# Substitutions in an 88-residue minibinder against glutamate mutase subunit S

The target was glutamate mutase subunit S from Bacteria, possibly a single domain of it.

Target sequence: MQRKISDYNLITGVIGEDVHVTGIRIMEHALRSEGFTVHSLGIHNTQDEFVAAAVEHHADALIISSLCGHAELLMEGLRQKCDQAGIGHIHLCLGGQLVISEEPWIVTENRFKQLGVDRVNVPFILPKDAIALLIEDLKIRAESFDKKPTA

Starting binder, the first template: NINLLKAKLEQKQALMREKVIVKMLEEIKEQEVKKELEDIFVEEISEDLELRKSEIDISILSEEERKEYDSTVKEFKEILEELKKMQQ

Here is the predicted structure of the unmutated complex.
Amino acid sequence: MQRKISDYNLITGVIGEDVHVTGIRIMEHALRSEGFTVHSLGIHNTQDEFVAAAVEHHADALIISSLCGHAELLMEGLRQKCDQAGIGHIHLCLGGQLVISEEPWIVTENRFKQLGVDRVNVPFILPKDAIALLIEDLKIRAESFDKKPTA
Amino acid sequence: NINLLKAKLEQKQALMREKVIVKMLEEIKEQEVKKELEDIFVEEISEDLELRKSEIDISILSEEERKEYDSTVKEFKEILEELKKMQQ
């Protein structure tokens, strides 16, 4: 049985001291328009604040934005904190301007995946495309980890 | 100098992001939401412009580097003016 989009709880926010909020606000609007339940943290969030919100709201995913170019330091250790809080299987989605170099995207993507990020969105991804990927990811995860009773 | 090169890359990435965000804002049909987000974005661009001016010592730039810097600042100002027109 497939969950309704409105039954998914998403935590959105900007990690670190980055003050750029417009991109995540546009994403939040698009997510809500698709029917998701969105719990917005705004800017200036620590890893602990993301984890606490995820536990409080029984989140299915963290939708994290970073525009400061050193997202690797900000994301280091987050998966382990999720593990310690009992939400180690939570979907971690990261987007924005993650690096300032001109390295191939696959190098950047692999670096964040090694840190435990499940979805690394390309820069300038359109909200509709990011949401399509998120929906696909959540469906696959539900099939892999969840043995829900069928009536 | 490596710090100056990094600042140039950051300015180019920020300019591209801002242009894409303008296009995304144009797609929002709910006018009250659109205006709220445009107001926030105008503030962000204004602060980014002032921060970039303060982070670069333009007195040490070569003639070519100064020309590129001036061109980038002009593009940010043009985006800001476009957003202000959209709000009217």

Both the structures and the binding outcomes reported here were computed by structure prediction; none was measured.

## Gln13Met, Arg17Gln and Glu30His

All told, the Gln13Met/Arg17Gln/Glu30His mutant was predicted to bind the target more weakly than the template. All three positions lie on binder helix 1. Gln13 had hydrogen-bonded to the backbone of target Val99, whereas Met13 only made contact with Gln97 and Ile100. Position 17 exchanged Leu67 for Gln97, and His30 kept only a marginal contact with His29, to which Glu30 had hydrogen-bonded. The loss of two hydrogen bonds probably contributed, though the three effects could not be separated. The template was retained.

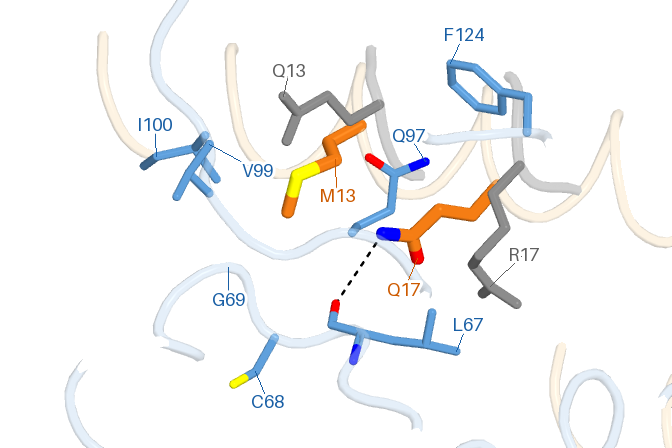
Close-up of Gln13Met and Arg17Gln, with the old side chains in gray, the new ones in orange and target residues including Leu67, Gln97, Val99 and Ile100 in blue. The close-ups each come from a single predicted structure, whose polar contacts are dashed; a bond that most other predictions lack is treated as absent in the text.

## Met16Lys

Carrying Met16Lys, the complex with the target was predicted to be about as stable as the template. Position 16, on helix 1, lay against target Phe124 before and after the substitution. Lysine has a long hydrocarbon stretch beneath its charge, which may be why it could replace methionine beside an aromatic ring. Nearby, binder Arg17 gained contact with Phe124 while Glu10 lost Ile100. With no predicted gain, the substitution was not carried forward at this point.

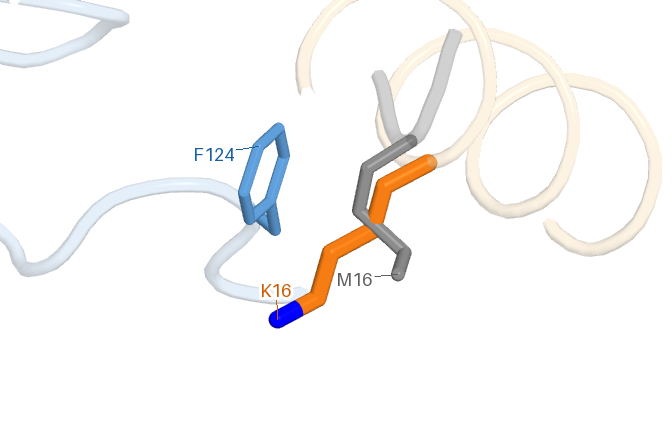
Close-up of Met16Lys beside target Phe124.

## Leu25Glu, Ile28Val and Glu44Phe

Leu25Glu, Ile28Val and Glu44Phe together in the binder were expected to lower affinity for the target severely. In the template, Leu25 on helix 1 covered target Ile26, and neighboring Ile28 grazed His29. Glu44 on helix 2 contacted His20 and Thr22 and hydrogen-bonded to Thr22 and to the backbone of Val21 and Thr22. The mutant's placement was too uncertain for its new contacts to be read. Phenylalanine cannot replace the side-chain hydrogen bonds of Glu44, and a charge at position 25 suits Ile26 poorly; either may have contributed. The template stood.

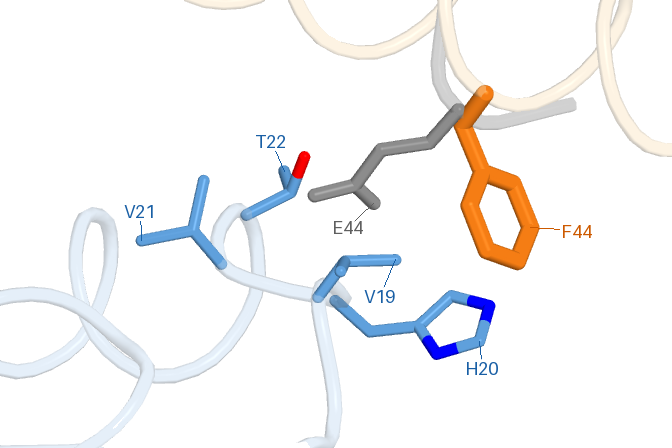
Close-up of Glu44Phe, with the mutant laid onto the earlier design's pose and target His20, Val21 and Thr22 among the residues drawn.

## Leu9Val, Met24Gln, Glu36Ser and Phe41Leu

All told, the Leu9Val/Met24Gln/Glu36Ser/Phe41Leu mutant was predicted to bind the target far more weakly. On helix 1 of the template, Leu9 touched target Glu102, and Met24 filled a greasy patch formed by Ile26, Leu126 and Pro127. Phe41 on helix 2 met Thr22, while Glu36, in the loop between the helices, had no lasting contact. No reliable bound arrangement was obtained for the mutant. Polar glutamine is a poor match for the patch under Met24, a plausible factor among four simultaneous changes. None was kept.

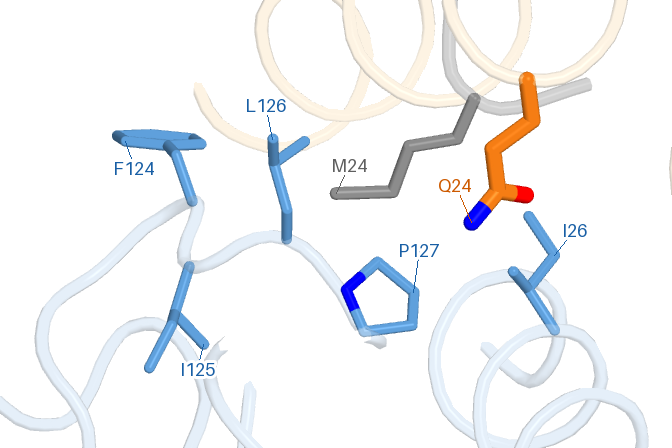
Close-up of Met24Gln, with target Ile26, Phe124, Leu126 and Pro127 among the residues drawn.

## Leu25Trp

Carrying Leu25Trp, the complex with the target was predicted to be far less stable than the template. This was a lone substitution, so the predicted loss belonged to it. Leu25, on helix 1, had rested against target Ile26; the tryptophan mutant had no dependable placement from which to read a replacement contact. Both side chains are hydrophobic, so size is the likelier problem: the indole is much bulkier than leucine. Leu25 remained in the template.

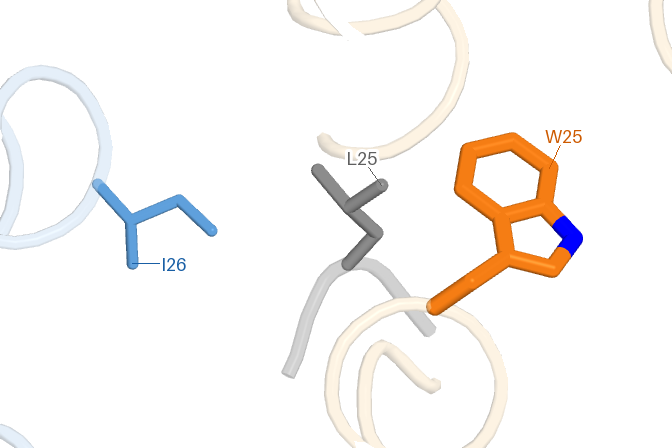
Close-up of Leu25Trp near target Ile26, with the mutant laid onto the earlier design's pose.

## Gln13Met, Arg17Thr, Ile28Ser and Ile40Leu

Gln13Met, Arg17Thr, Ile28Ser and Ile40Leu in the binder were expected to lower affinity for the target by a large margin. Gln13 hydrogen-bonded to the backbone of target Val99 in the template, and Arg17 reached Leu67. Ile28 and, at the start of helix 2, Ile40 had only slight contacts, with His29 and with Val21 and Thr22 respectively. The mutant's interface could not be resolved. Methionine cannot replace the side-chain hydrogen bond of Gln13, and threonine is much shorter than arginine, but the group did not show which change mattered. The template was unchanged.

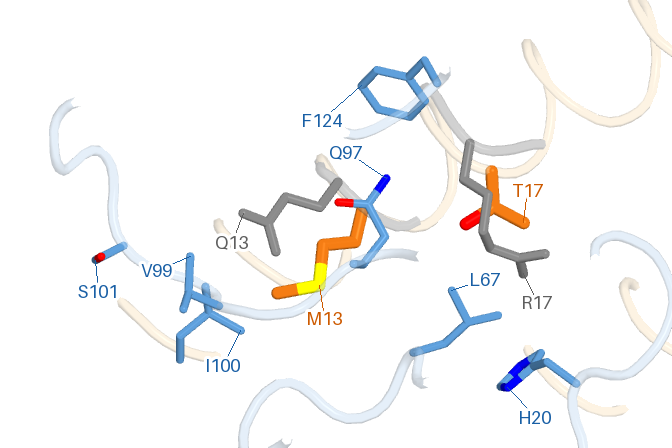
Close-up of Gln13Met and Arg17Thr, with the mutant laid onto the earlier design's pose and target Leu67, Gln97, Val99 and Phe124 among the residues drawn.

## Leu51Ile, Ile60Ala and Lys77Glu

All told, the Leu51Ile/Ile60Ala/Lys77Glu mutant was predicted to bind the target more strongly, and it became the new template. None of the three positions, on helix 2, in the following loop and on helix 3, had a lasting target contact before or after the change. The only recorded difference at the interface was a loss, that of the hydrogen bond between binder Glu30 and target His29. The contacts therefore did not explain the predicted gain, nor could it be assigned to any one of the three substitutions.

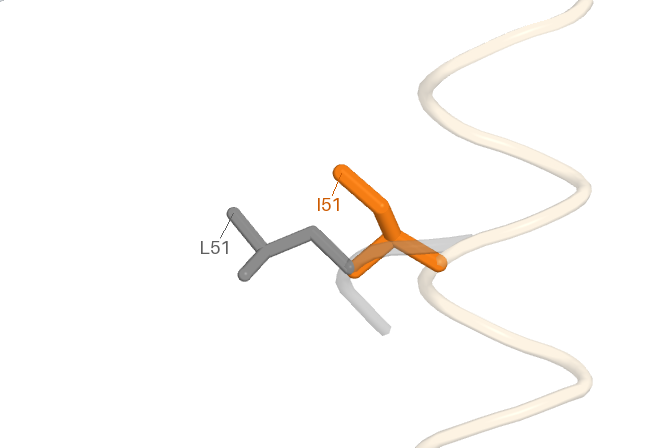
Close-up of Leu51Ile, with no target residue near enough to be drawn.

## Met16Lys, Lys23Glu, Glu26Lys and Ser46Lys

Carrying Met16Lys, Lys23Glu, Glu26Lys and Ser46Lys, the complex with the target was predicted to be more stable than the template. All four substitutions were carried forward. Lys16 still lay against target Phe124, as Met16 had. Positions 23 and 26 on helix 1 and 46 on helix 2 had no lasting target contact in either version. Elsewhere, binder Gln13 met Gln97 and Glu30 regained its hydrogen bond to His29, while Leu9 lost Glu102 and Glu10 lost Ile100. Met16Lys alone had been roughly neutral in the original template, so the predicted gain could not be credited to it, and the mixed contacts left the cause open.

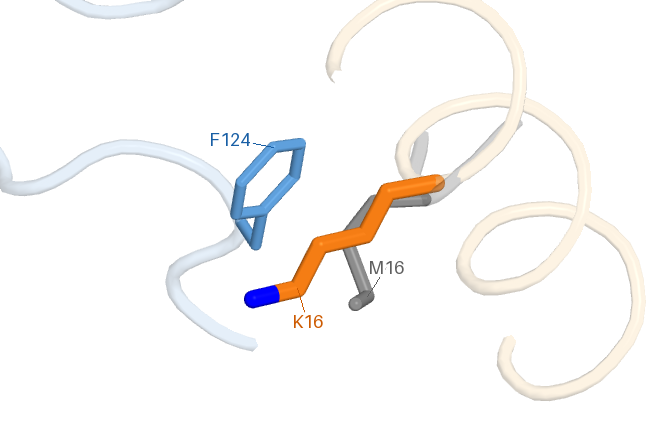
Close-up of Met16Lys in the four-substitution mutant, with target Phe124 drawn.

## Phe41Tyr

Phe41Tyr in the binder was expected to lower affinity for the target. Tyr41, on helix 2, kept the contact with target Thr22 that Phe41 had made, and binder Leu9 recovered its contact with Glu102. The contact list thus gave no clear reason for the predicted loss. The one chemical difference was the added hydroxyl, which is polar and may have been poorly accommodated there. Phe41 stayed in the template.

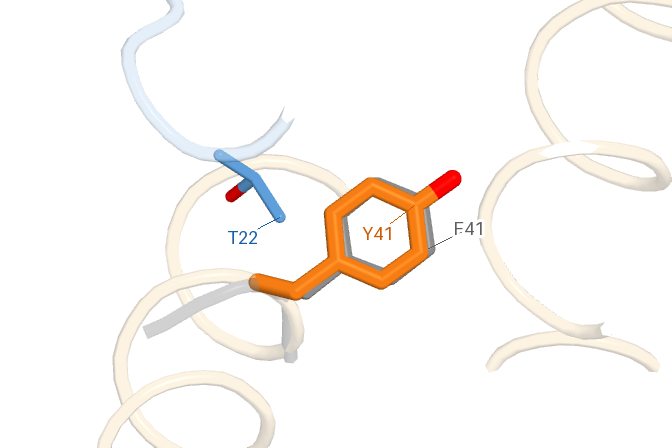
Close-up of Phe41Tyr beside target Thr22.

## Leu9Glu, Arg17Thr and Val33Leu

All told, the Leu9Glu/Arg17Thr/Val33Leu mutant was predicted to bind the target far more weakly. Leu9 had touched target Ser101; Glu9 had no lasting contact. Arg17 had hydrogen-bonded to Gln97 and lain against Phe124, but Thr17 only brushed both. In the loop, Leu33 kept the contact of Val33 with His29. The binder also settled differently: Gln13, Ile21 and Phe41 found new contacts, while the hydrogen bonds of Gln13 to Gln97 and Glu30 to His29 disappeared. Threonine's short side chain probably accounted for the lost reach at position 17. The template was kept.

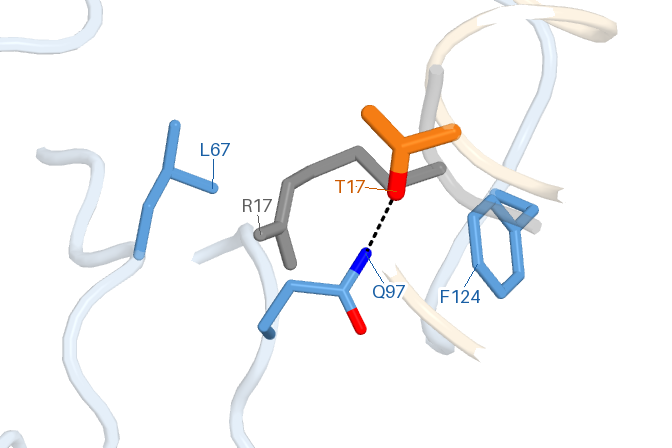
Close-up of Arg17Thr, with target Leu67, Gln97 and Phe124 drawn.

## Leu25Trp, Ile28Thr and Val33Asp

Carrying Leu25Trp, Ile28Thr and Val33Asp, the complex with the target was predicted to be far less stable than the template. Leu25 had covered target Ile26, while Ile28 and Val33 had both lain against His29. None of the replacement contacts could be read with any assurance. Leu25Trp had been strongly unfavorable on its own in the original template, so it may have been enough to account for this result; the effects of the two more polar side chains near His29 remained unknown. No substitution was adopted.

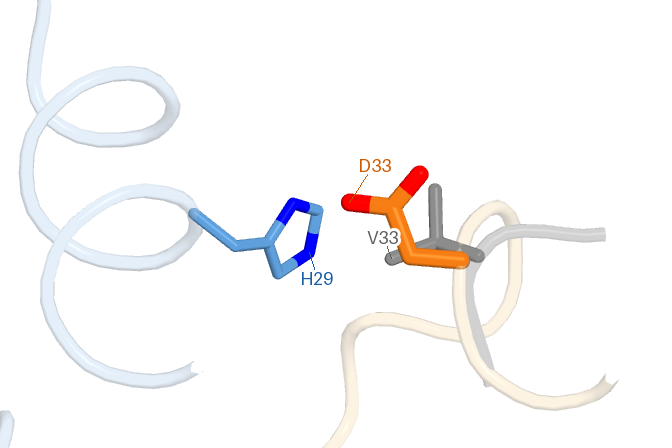
Close-up of Val33Asp near target His29, with the mutant laid onto the earlier design's pose.

## Ile40Asn

Ile40Asn in the binder was expected to raise affinity for the target, and it was carried into the template. Ile40, at the start of helix 2, had only skimmed target Val21, Thr22 and Arg25, and Asn40 had no lasting contact. The binder shifted on the target: Leu9 met Glu102, Glu10 met Ile100 and Ile21 met Thr22, while Glu30 and Val33 let go of His29. A polar side chain may suit this sparsely covered position better than a hydrophobic one, and the new helix 1 contacts may also have helped.

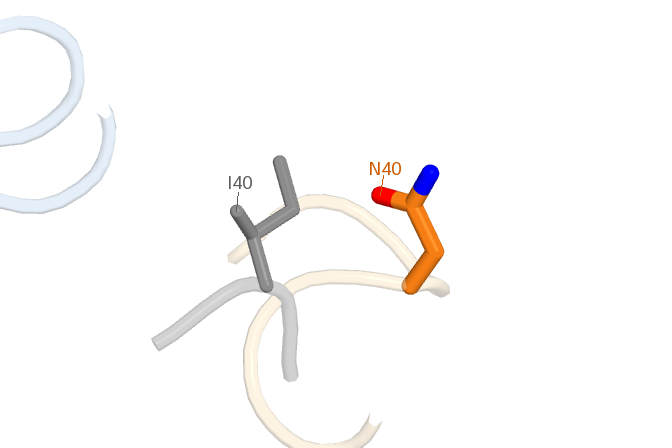
Close-up of Ile40Asn, with the old binder laid onto the new pose and no target residue near enough to be drawn.

## Ile21Gln, Glu27Tyr, Phe41Glu and Arg52Asn

All told, the Ile21Gln/Glu27Tyr/Phe41Glu/Arg52Asn mutant was predicted to bind the target far more weakly, even though it formed many new contacts. Gln21 hydrogen-bonded to target Thr22, Tyr27 reached Ala30, Pro127 and Lys128, and Glu41 hydrogen-bonded to His29. Asn52 exchanged the hydrogen bond of Arg52 to Thr22 for one to His20. Against these, Phe41 no longer covered Ile26, and binder Leu9, Glu10 and Lys16 lost Glu102, Ile100 and Phe124. The added polar contacts probably did not repay the lost hydrophobic ones. The template held.

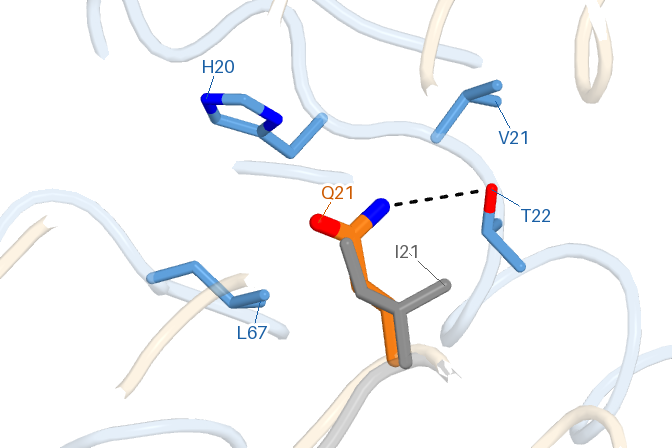
Close-up of Ile21Gln, with the old binder laid onto the new pose and target His20, Val21, Thr22 and Leu67 drawn.

## Leu9Asn, Gln13Lys, Glu38Arg and Glu55Val

Carrying Leu9Asn, Gln13Lys, Glu38Arg and Glu55Val, the complex with the target was predicted to be far less stable than the template. Leu9 had touched target Ser101 and Glu102, and Gln13 had hydrogen-bonded to Gln97. Glu38, in the loop, had formed a salt bridge with Arg32, and Glu55 on helix 2 had hydrogen-bonded to His20. The mutant gave no trustworthy interface. Arginine at position 38 would bring like charges together at Arg32, and valine cannot replace the side-chain hydrogen bond of Glu55, though neither effect was isolated. All four original residues stayed.

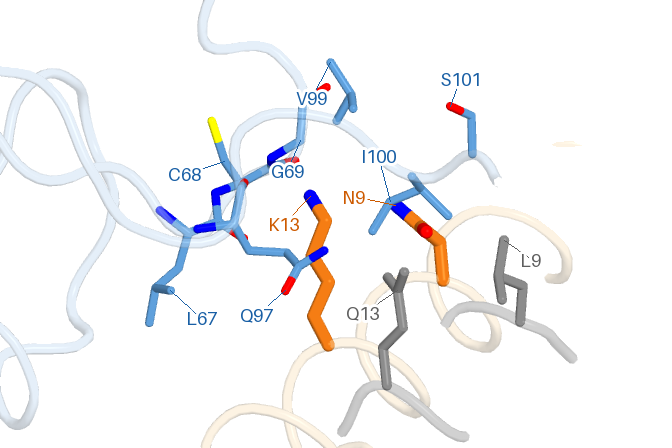
Close-up of Gln13Lys and Leu9Asn, with the mutant laid onto the earlier design's pose and target Gln97, Val99, Ile100 and Ser101 among the residues drawn.

## Lys16Val, Met24Ile, Leu25Met and Arg52Ala

Lys16Val, Met24Ile, Leu25Met and Arg52Ala in the binder were expected to lower affinity for the target sharply. Three of these positions formed a hydrophobic stretch on helix 1: Lys16 against target Phe124, Met24 against Ile26, Leu126 and Pro127, and Leu25 against Ile26. Arg52, on helix 2, hydrogen-bonded to Thr22. The mutant's own contacts were unresolved. Alanine cannot make that side-chain hydrogen bond, and the helix 1 replacements, though hydrophobic, differed in shape from the originals. The template was unaltered.

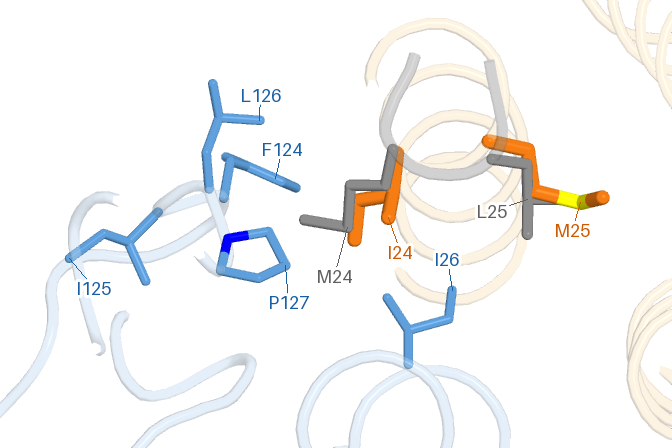
Close-up of Met24Ile and Leu25Met, with target Ile26, Phe124, Leu126 and Pro127 among the residues drawn.

## Arg17Gln, Asp48Glu and Glu55Asp

All told, the Arg17Gln/Asp48Glu/Glu55Asp mutant was predicted to bind the target far more weakly. Gln17 kept target Phe124 but lost Leu67. On helix 2, Glu48 retained hydrogen bonds to Thr22 and to the backbone of Val21 and Thr22, but not the one Asp48 had made to His20. Asp55 lost the hydrogen bond of Glu55 to His20, and Arg52 lost its own to Thr22. Charge was preserved at positions 48 and 55, so side-chain length probably mattered at one or both. The template was retained.

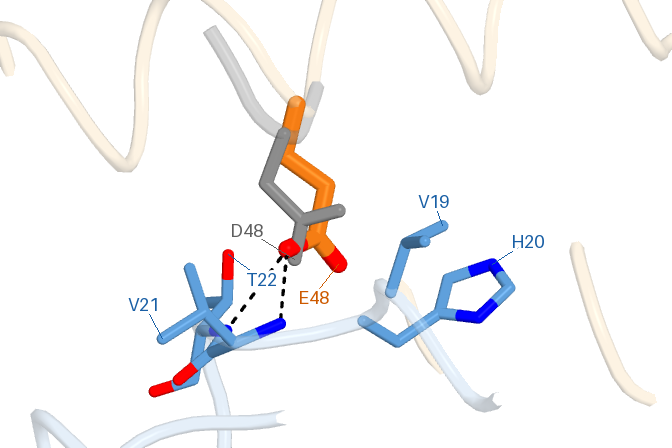
Close-up of Asp48Glu, with target Val19, His20, Val21 and Thr22 drawn.

## Ile28Lys, Phe41Met, Ile51Val and Arg52Glu

Carrying Ile28Lys, Phe41Met, Ile51Val and Arg52Glu, the complex with the target was predicted to be far less stable than the template. Ile28 had rested against target His29, and Phe41 against Arg25 and Ile26. Ile51, without a lasting contact when first introduced, now touched Val19 and His20, beside the hydrogen bond from Arg52 to Thr22. The mutant could not be placed reliably. Arg52Glu reversed a charge and Phe41Met removed an aromatic ring, but the individual contributions remained unknown. None was carried forward.

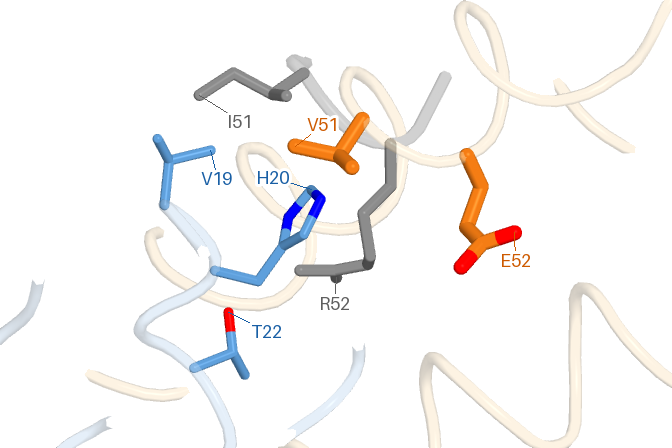
Close-up of Arg52Glu and Ile51Val, with the mutant laid onto the earlier design's pose and target Val19, His20 and Thr22 drawn.

## Lys16Leu, Met24Glu, Lys26Glu and Ile51Leu

Lys16Leu, Met24Glu, Lys26Glu and Ile51Leu in the binder were expected to lower affinity for the target greatly. The last two restored residues from the starting binder. Lys16 had lain against target Phe124, Met24 against Ile26, Leu126 and Pro127, and Ile51 against Val19 and His20; Lys26 had no lasting contact. The new arrangement was too uncertain to interpret. A negative charge in the hydrophobic surroundings of Met24 was a likely liability, though not a proven sole cause. The template stayed in place.

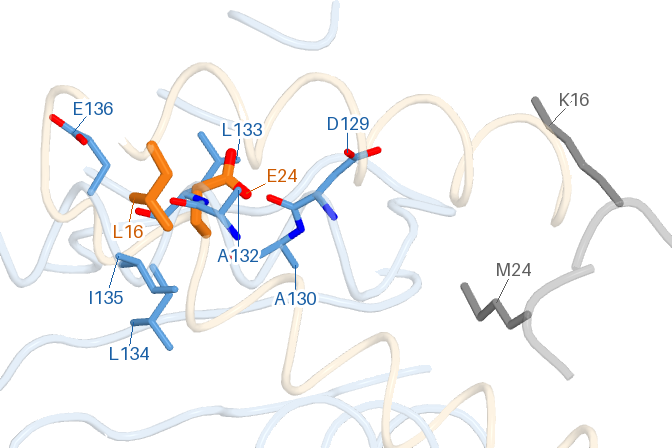
Close-up of Met24Glu and Lys16Leu, with the mutant laid onto the earlier design's pose and target residues including Asp129, Leu133 and Glu136 drawn.

## Glu27Ile, Phe41Met and Asp48Asn

All told, the Glu27Ile/Phe41Met/Asp48Asn mutant was predicted to bind the target far more weakly. Glu27 had only grazed target Lys128, while Phe41 covered Arg25 and Ile26. Asp48 had hydrogen-bonded to His20, Thr22 and the backbone of Val21 and Thr22. No dependable pose was available for comparison. Asparagine is close to aspartate in size but lacks its negative charge, which may have mattered at so densely bonded a position; the accompanying changes prevented a firm assignment. The template was not replaced.

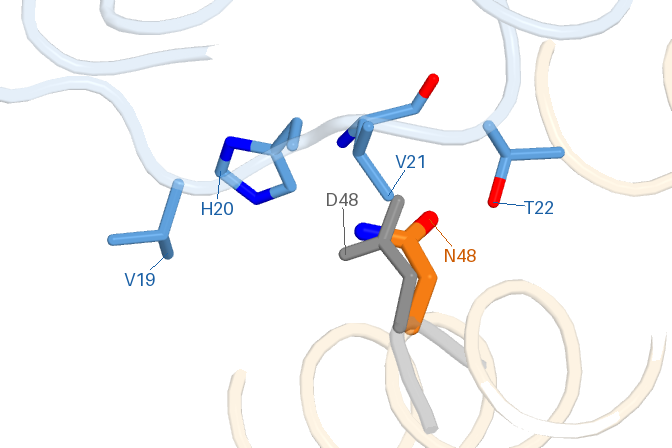
Close-up of Asp48Asn, with target Val19, His20, Val21 and Thr22 drawn.

## The final design

The best design overall was the Ile40Asn mutant, which also carried Leu51Ile, Ile60Ala, Lys77Glu, Met16Lys, Lys23Glu, Glu26Lys and Ser46Lys. It was predicted to bind the target far more strongly than the starting binder.

Final binder sequence: NINLLKAKLEQKQALKREKVIVEMLKEIKEQEVKKELEDNFVEEIKEDLEIRKSEIDISALSEEERKEYDSTVKEFEEILEELKKMQQ

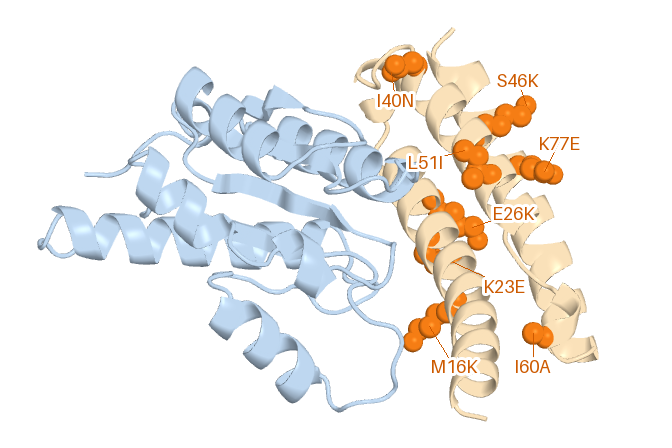
The whole final complex, with the target in pale blue, the binder in pale orange and the side chains that differ from the start as orange spheres.

## What this target wants from a binder

The predictions favored a hydrophobic strip on helix 1. Leu25 should be kept against target Ile26: tryptophan was strongly unfavorable there even alone, and glutamate and methionine appeared only in failing groups. Met24 fitted the patch of Ile26, Leu126 and Pro127, and glutamine, isoleucine and glutamate all accompanied large predicted losses. At position 16, a long side chain beside Phe124 seemed suitable, whether methionine or lysine. Near the start of the helix, the predictions favored leucine at position 9, a hydrogen-bonding glutamine at 13 and a long arginine at 17.

Helix 2 called for an aromatic, nonpolar Phe41, since even tyrosine was predicted to be worse. Beyond it, the predictions favored polar and charged side chains facing target His20, Val21, Thr22 and Arg25: Glu44, Asp48, Arg52 and Glu55. Changes of length or charge among them always coincided with large predicted losses, but always in combination, so their separate weights remained uncertain. Glu38 in the loop, paired with Arg32, carried the same caution.

The predictions advised against bulk at position 25, and gave weaker, unisolated warnings against charge under Met24 and charge reversal at positions 38 and 52. New contacts were no guarantee of a better prediction when established hydrophobic ones were lost. Positions with little or no target contact still deserved attention: Ile40Asn was favorable alone, and two groups made up largely or wholly of such changes also brought predicted gains that the contacts did not explain.